# Shaping a minibinder for an Imm33 domain protein

The target is an Immunity protein Imm33 domain-containing protein from Micrococcales, and the sequence here may represent just one domain. The site combines hydrophobic strand residues with neighbouring helices and loops that carry several charges. All structures and binding outcomes described here are computational predictions, not measurements.

Target sequence: MTDHLSAPTFVAHAGGAVVSRRILDGTGSIKWLLREEPAHPADSGWRFLSAIDDDEYARDPANMVALDFATVAAIEPAVFSIYHLPVGSDLQLVVENGGRHFLDNITGVELLHPAQGDDQPS

Starting 92-residue binder: RRRSFRRAFRDFRRPIAFIIGAFAYIREKKERGEEVTRDEIKSFISEPIEKEGLDEEDLDWMLRFVKNYDGKEFSELLAEILEELRDAARRQ

This is the structural model for those sequences.
């Protein structure tokens, strides 16, 4: 059973991310998603914060961990849909009735799945 | 209240990159079945730190980042190496 592994779009080398410890320990849900400029080839640039994190919490490095992006995706698979968004992305995850969608915090517009505009080149 | 977390991660972009790079280095060696020694880790992180001119505050940030880094092998070893480098930087 290696055909899934031969399609490497979600391989272990998708890069590292910085993640709130509260997401890892389950005391906070993933809420805020930012993509910063990577300073290292192993850094995806993605940063994940929980719904209960504030600015002071986020500034304290003891509150953060580095994980592979794939590890974050194992916690919340919805993040696969936004992995390829560019540096500068600033999103929030909204969970309603078990449904998940992303809002762009810069534009205020809901993001649709990646294939939404494939027959409408904008 | 809008959350503007970008500034926090931007201010520490370089320390974050070095830590992620160090863990990626360790993981890649282990995936190849190679052991990574203390001297190899120290050599891997020391050259970029000296070259990029990371100061004591950057090293303190890195130490706080790795100190409670649950589930990662070598976090204690990396912290020991970072302490040595920070102590050396303080003598300058």
């Amino acid at each position: 059973m290696t055909d899934h592994l031969s399609a490497p779009t979600f391989v272990a080398h998708a890069g590292g991310a910085v993640v709130s410890r509260r997401i890892l320990d389950g005391t906070g849900s993933i809420k805020w998603l930012l993509r910063e400029e990577p300073a290292h080839p192993a850094d995806s640039g993605w940063r994940f914060l929980s719904a209960i994190d504030d600015d002071e919490y986020a500034r304290d490095p003891a509150n953060m961990v580095a994980l592979d992006f794939a590890t974050v995706a194992a916690i919340e698979p919805a993040v696969f849909s936004i992995y390829h968004l560019p540096v500068g992305s600033d999103l929030q995850l909204v969970v309603e009735n078990g449904g998940r969608h992303f809002l762009d915090n810069i534009t205020g517009v809901e993001l649709l799945h990646p294939a939404q505009g494939d027959d409408q080149p904008s | 209240r809008r959350r503007s977390f970008r500034r926090a991660f931007r201010d520490f972009r370089r320390p974050i990159a070095f830590i992620i790079g160090a863990f990626a280095y360790i993981r890649e060696k282990k995936e190849r079945g190679e052991e990574v020694t203390r001297d190899e880790i120290k050599s891997f992180i020391s050259e970029p730190i000296e070259k990029e001119g990371l100061d004591e505050e950057d090293l303190d940030w890195m130490l706080r980042f790795v100190k409670n880094y649950d589930g990662k092998e070598f976090s204690e070893l990396l912290a020991e190496i970072l302490e040595e480098l920070r102590d050396a930087a303080r003598r300058q």

Each mutant is compared with the parent, the best design up to that point. Residues of the target are labelled as such; all others belong to the binder.

## Helix 1 and helix 3

Q: What happens with Arg27Met and Glu31Thr, both in helix 1?

A: The mutant ranks worse. Neutral methionine loses Arg27's salt bridge with target Asp68, and Thr31 gives up a faint touch on target His13. The missing bridge is the clearest change, but need not be the cause.

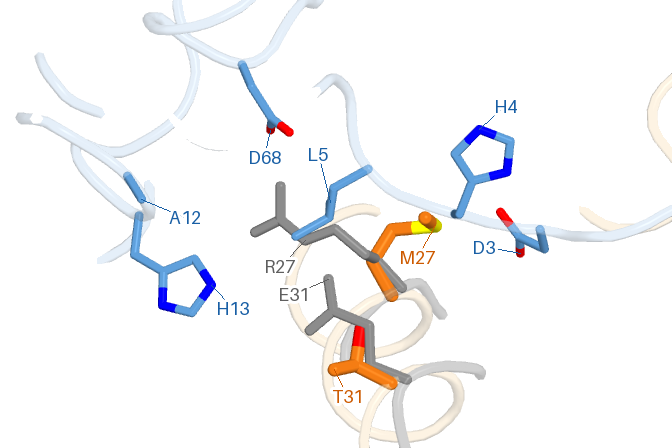
Arg27Met and Glu31Thr near target Asp68 and His13, with old side chains gray, new ones orange and target residues blue. Throughout, dashed lines are the polar contacts of just the one model drawn; the text follows the consensus of the predictions, so the two can differ.

Q: How does Phe5Arg in helix 1 fare alongside Asn68Asp in helix 3?

A: It ranks far lower, and no reliable pose emerges. Phe5 lies against target Trp32, Leu49, Asp54, Asp55 and Ala58, while Asn68 forms a backbone hydrogen bond with target Arg21. A charge may suit that partly hydrophobic patch poorly, though either replacement could be responsible.

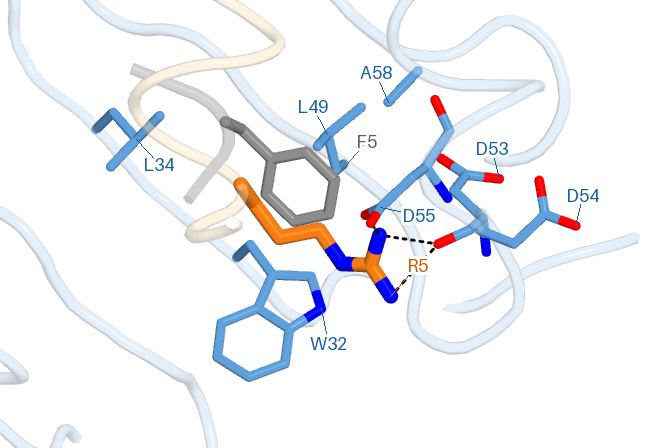
Phe5Arg beside target Trp32, Leu34 and Leu49.

Q: What about Arg10Thr with Glu31Phe in helix 1?

A: Predicted affinity is much lower. Thr10 hydrogen-bonds to target Glu36, which Arg10 only grazes, but Arg6 stops packing against that glutamate. Phe31 finds no lasting partner. Removing positive charge near an acidic loop may matter, although the contacts hardly explain so large a drop.

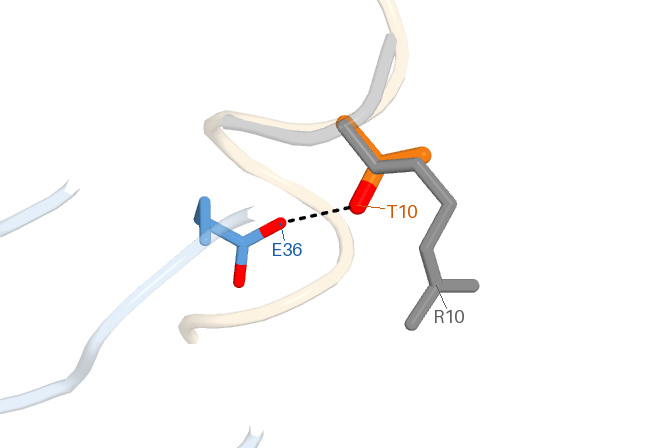
Arg10Thr next to target Glu36.

Q: What follows from Phe5Trp in helix 1 and Phe65Met in helix 3?

A: The pair is predicted to stabilize the complex and becomes the parent. Trp5 keeps target Trp32 and Leu49 covered, reaches target Leu34 and hydrogen-bonds to target Asp55. An indole plausibly suits a hydrophobic patch with an acidic edge. Met65 retains target Pro61 and Met64 but releases target Val65 and Ala66, with Ile19 now meeting that alanine. Neither replacement can be credited alone.

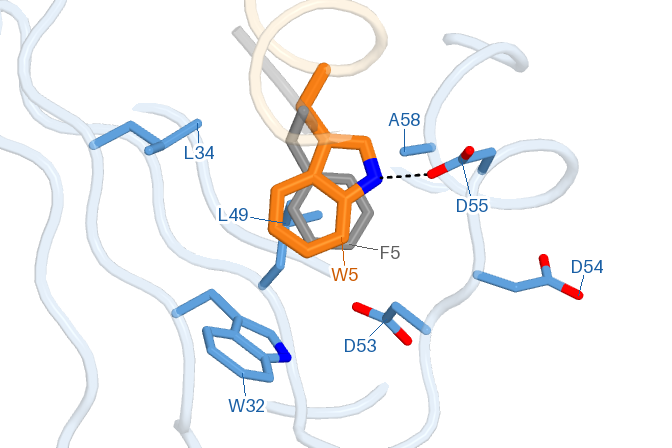
Phe5Trp among target Trp32, Leu34, Leu49 and Asp55.

## The N-terminal loop and the two helices

Q: How do Arg3Met and Ser4Thr affect the N-terminal loop?

A: This mutant ranks lower. Neither side chain at position 3 holds a steady contact. Thr4 packs against target Asp55, which serine only brushes, while Trp5 loses its hold there and Arg6 gains a salt bridge with target Asp90. These trades give no clear explanation.

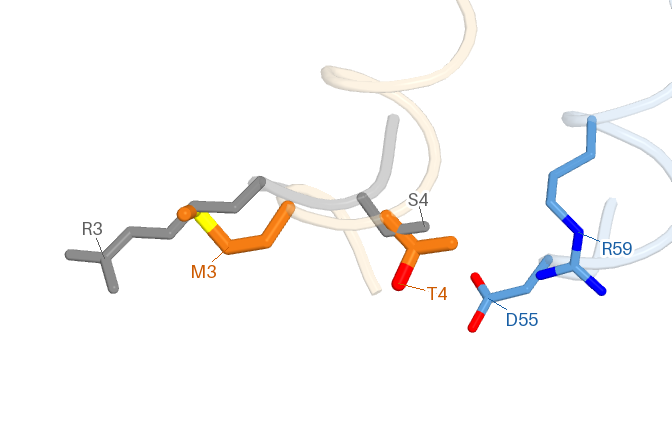
Ser4Thr and Arg3Met near target Asp55 and Arg59.

Q: What do Ile19Val and Lys30Leu do in helix 1?

A: They are predicted to destabilize the complex. The shorter valine scarcely reaches target Ala66, and Met65 moves onto that alanine, leaving target Pro61 and Met64. Position 30 stays clear of the target. Isoleucine's shape may help organize this hydrophobic cluster.

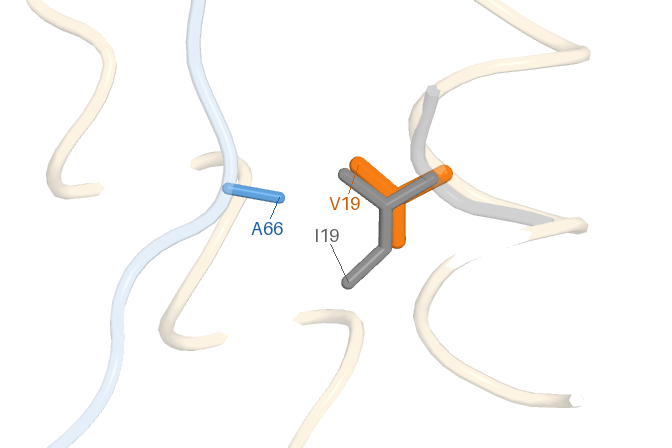
Ile19Val facing target Ala66.

Q: What is the effect of Phe9Tyr in helix 1 with Tyr69Ala just past helix 3?

A: The design ranks far worse. Tyr9 hydrogen-bonds to target Arg47 and the backbone of target Glu37, but abandons phenylalanine's packing on target Val18, Leu49 and Met64. Ala69 largely gives up the ring's contacts with target Leu24, Val65 and Leu67. The new polar bonds probably cannot repay the hydrophobic packing lost at both places.

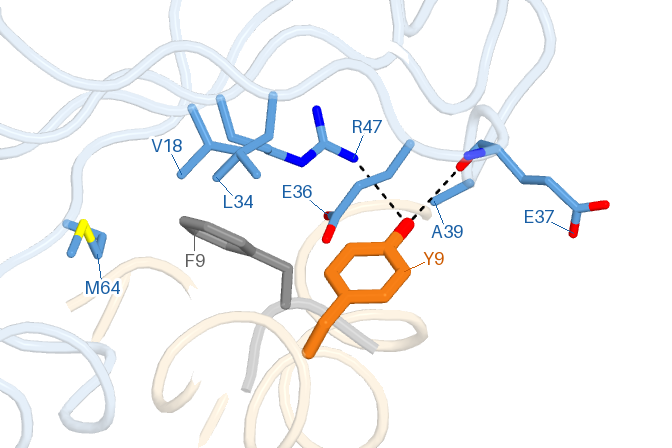
Phe9Tyr among target Val18, Glu37, Arg47 and Met64.

Q: And Arg2Lys with Lys72Leu, both in loops?

A: Predicted affinity is lower. Lys2 only skims target Asp90, where arginine forms a salt bridge, and Leu72 loses lysine's bridge with target Asp68. Weaker charge pairing at the rim is a plausible reason.

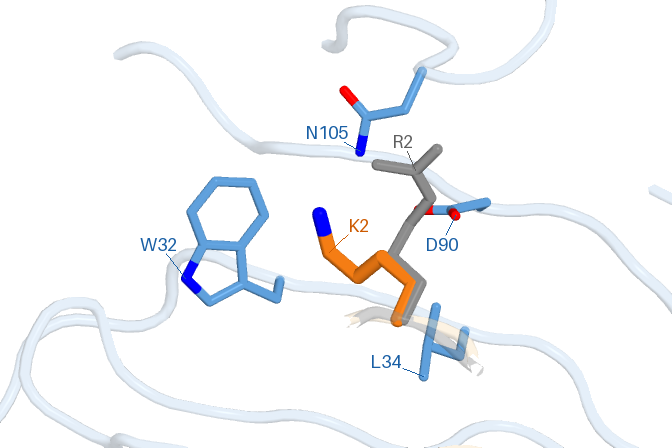
Arg2Lys near target Asp90 and Asn105.

Q: How does the end of helix 3 respond to Met65Trp and Tyr69Leu?

A: The mutant ranks worse. Trp65 trades target Pro61 for target Val18 and Ala66 and hydrogen-bonds to the backbone of target Met64, while Ile19 loses that alanine. Leu69 keeps only target Val65. The indole may crowd its neighbours, or leucine may cover less surface than an aromatic ring.

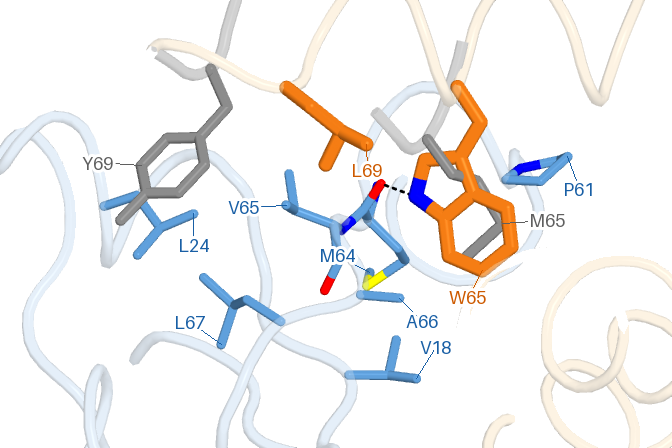
Met65Trp and Tyr69Leu around target Val18, Met64, Val65 and Ala66.

Q: What happens when helix 1 carries Trp5Leu and Arg6His?

A: Predicted affinity falls. Of tryptophan's broad patch, leucine retains only target Leu49. His6 hydrogen-bonds to target Glu36 and Asp90, but lacks arginine's salt bridge with that glutamate and its bonds to the backbone of target Arg35, Gly88 and Ser89. Both side chains probably have too little reach.

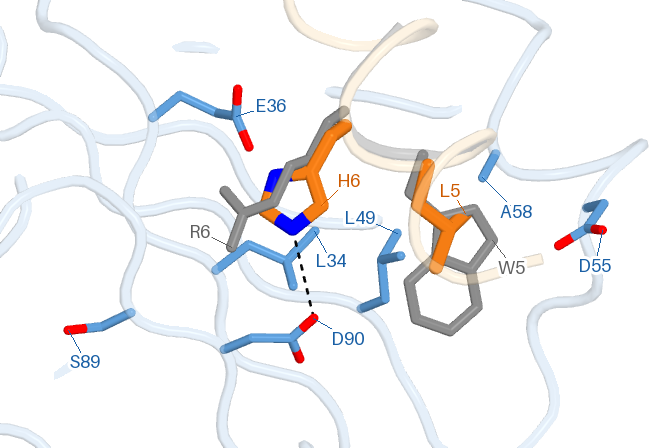
Arg6His and Trp5Leu near target Glu36, Leu49, Asp55 and Asp90.

## Along the target's loops

Q: What comes of Arg3Met in the N-terminal loop with Ala17Gly in helix 1?

A: The mutant ranks higher and takes over as parent. Met3 lightly touches target Asp55 and Arg59. Alanine's packing on target Ala39 gives way to glycine's faint contact with target Ala39, His40 and Asp43, perhaps letting the helix settle against this loop. Arg6 pairs with target Asp90 and Arg10 packs on target Glu36. Trp5 lets go of target Asp55, as in the earlier Arg3Met mutant, so that loss evidently does not decide the ranking.

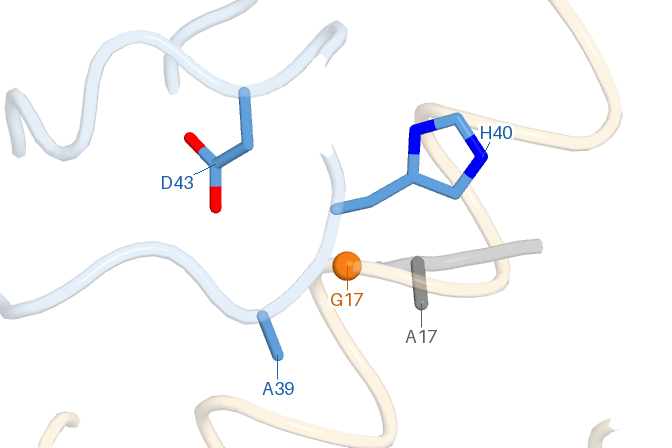
Ala17Gly opposite target Ala39, His40 and Asp43.

Q: How does the N-terminal Arg2Tyr fare with Asn68Leu in helix 3?

A: The pair is predicted to destabilize the complex greatly, and the pose shifts. Arg2 is only loosely engaged in this parent; Tyr2 settles on target Asp90, and Arg6 switches its salt bridge from there to target Glu36. Leu68 loses asparagine's backbone hydrogen bond with target Arg21 and its packing on target Ala62. Disruption at either end could move the binder.

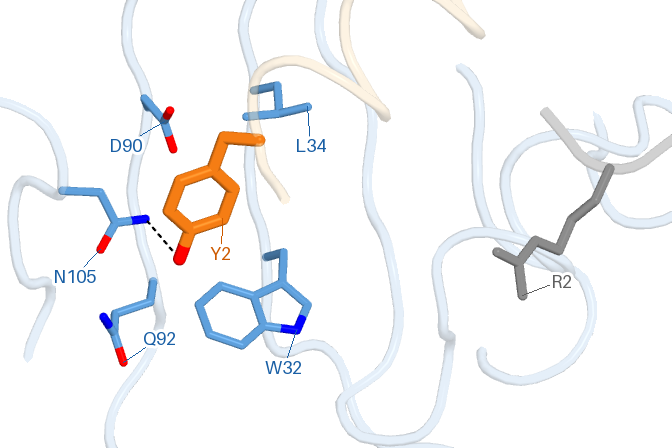
Arg2Tyr near target Asp90 and Asn105, with the old binder laid onto the new pose.

Q: What do Gly17Thr and Ile19Leu bring to helix 1?

A: Predicted affinity is lower. Thr17 packs into the loop that glycine barely meets, hydrogen-bonding to target Asp43 and the backbone of target Ala39. Yet Phe9 loses target Leu34, Ile16 loses target Val18, and Leu19 lacks isoleucine's light touch on target Ala66. Threonine may prop the helix away from the hydrophobic surface.

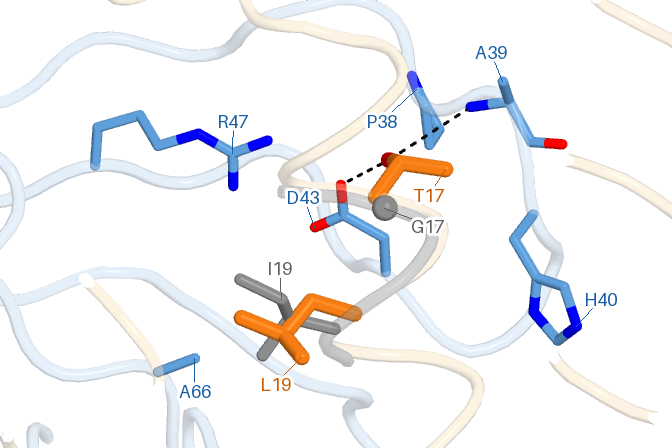
Gly17Thr and Ile19Leu near target Ala39, His40, Asp43 and Ala66.

Q: What about Arg27His with Glu28Ala, late in helix 1?

A: The mutant ranks about the same, and the parent stays. His27 loses the salt bridge with target Asp68, while position 28 has no steady partner before or after. The bridge therefore seems dispensable here, unless removing the nearby negative charge compensates.

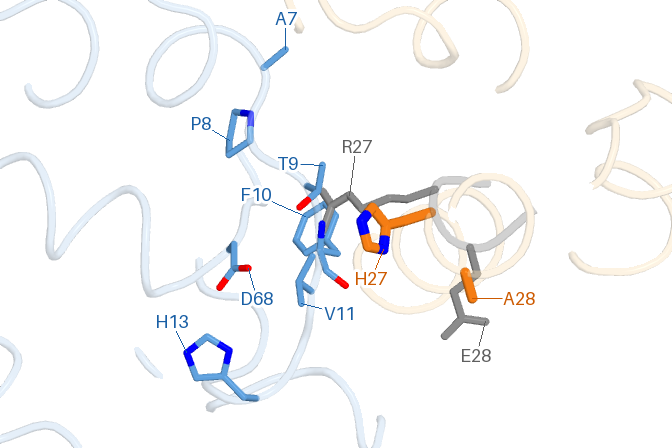
Arg27His and Glu28Ala near target His13 and Asp68.

Q: How does helix 1 take Arg10Phe and Gly17Tyr?

A: The design ranks far lower, with no dependable pose. Phenylalanine replaces an arginine lying against target Glu36, and tyrosine needs room where even glycine grazes the target's loop. Lost charge attraction and crowding are both plausible.

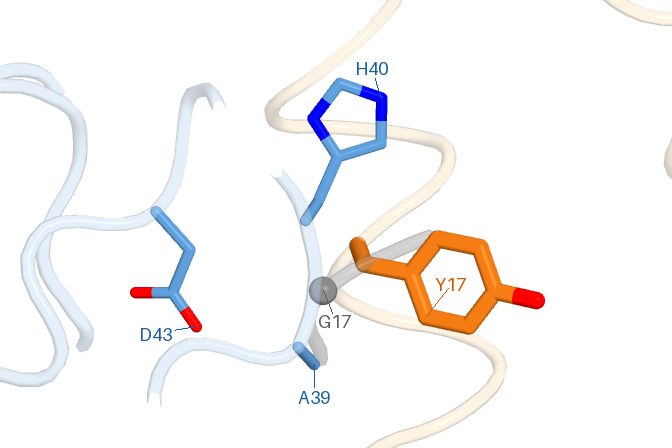
Gly17Tyr beside target Ala39, His40 and Asp43.

## Around the target's Arg59 and Pro61

Q: What results from Ala8Glu in helix 1 and Tyr69Phe after helix 3?

A: Predicted affinity is essentially unchanged, so neither is kept. Glu8 packs on target Arg59 as alanine does, without forming a salt bridge. Phe69 loses the hydrogen bond to the backbone of target Ala66 but packs on it and target Val65, suggesting that the ring matters more than the hydroxyl.

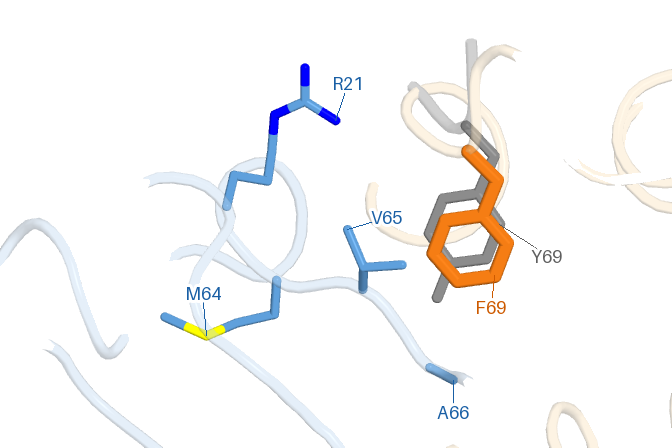
Tyr69Phe against target Val65 and Ala66.

Q: What do Glu52His in helix 2 and Arg64Lys in helix 3 do?

A: The mutant ranks better and is the new parent. Position 52 makes no steady target contact either way, and Lys64 packs on target Pro61 just as arginine does. The contacts leave this gain unexplained.

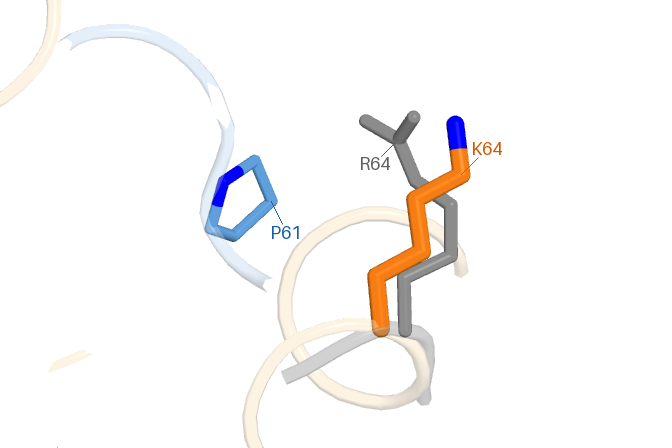
Arg64Lys beside target Pro61.

Q: How do Arg6Pro and Arg13Lys play out in helix 1?

A: Predicted affinity is far lower. Pro6 loses arginine's packing on target Leu34 and salt bridge with target Asp90, resting on target Leu49 and Ala58 while Trp5 rearranges. Lys13 only brushes target Glu37, where arginine packs. Proline probably removes a useful charge and may also distort the start of the helix.

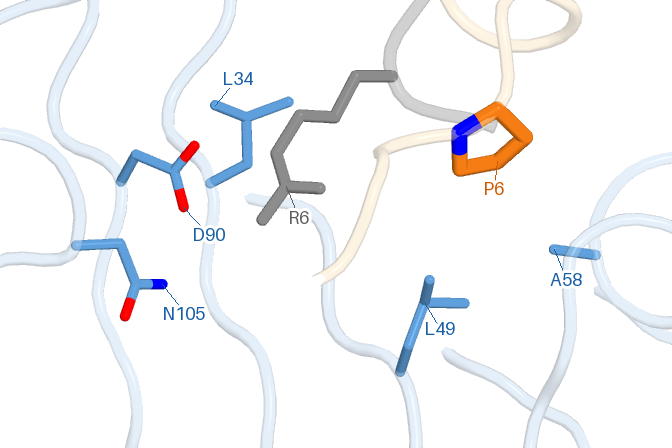
Arg6Pro near target Leu34, Leu49, Ala58 and Asp90.

Q: What happens on restoring starting residues with Met3Arg and Met65Phe?

A: The ranking hardly moves, and the parent is retained. Arg3 loses methionine's packing and backbone hydrogen bond with target Arg59. Phe65 swaps target Pro61 for target Val65 while keeping target Val18, Met64 and Ala66. Both positions appear tolerant of these residues, although opposing effects could cancel.

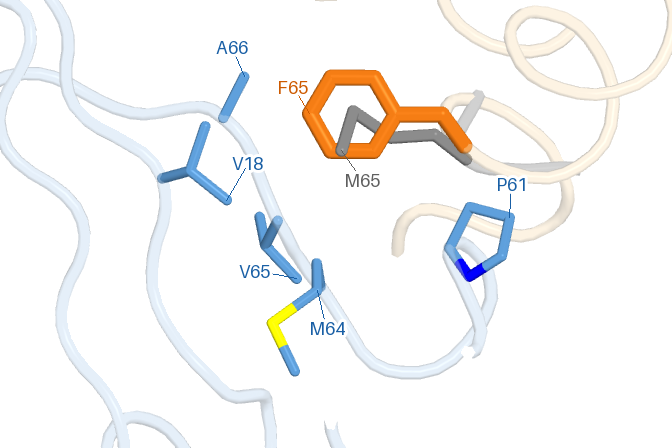
Met65Phe among target Val18, Pro61, Met64, Val65 and Ala66.

## The whole interface

The best design carries Arg3Met, Phe5Trp, Ala17Gly, Glu52His, Arg64Lys and Phe65Met. It ranks far better than the start, and its interface is predicted with confidence.

Final binder: RRMSWRRAFRDFRRPIGFIIGAFAYIREKKERGEEVTRDEIKSFISEPIEKHGLDEEDLDWMLKMVKNYDGKEFSELLAEILEELRDAARRQ

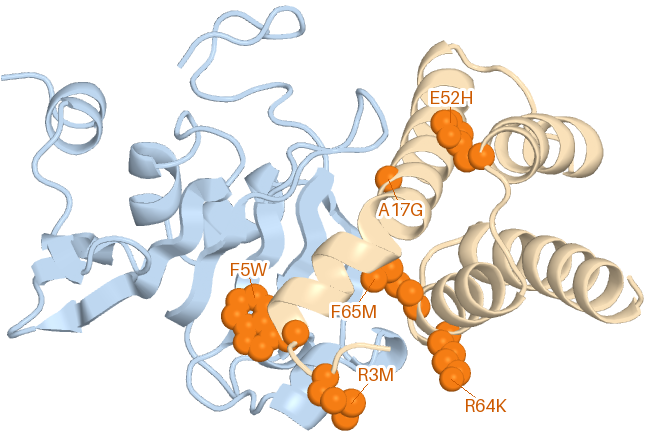
The final complex, with the target pale blue, the binder pale orange and side chains that differ from the start as orange spheres.

Because replacements come in pairs, preferences at single positions are inferences. The predictions favor an aromatic core on helix 1: Trp5 over target Trp32, Leu34 and Leu49, and Phe9 against target Val18, Leu49 and Met64. Further hydrophobic packing comes from Ile20, methionine or phenylalanine at 65, and tyrosine or phenylalanine at 69, around target Ala66.

At the edges, they favor arginines at 6, 10 and 13 facing target Asp90, Glu36 and Glu37, a very small residue at 17, isoleucine at 19, and Asn68 beside target Arg21.

They argue against a charged or smaller residue at 5, proline at 6, bulk at 17, loss of the ring at 69, and new hydrogen bonds gained at the expense of hydrophobic packing.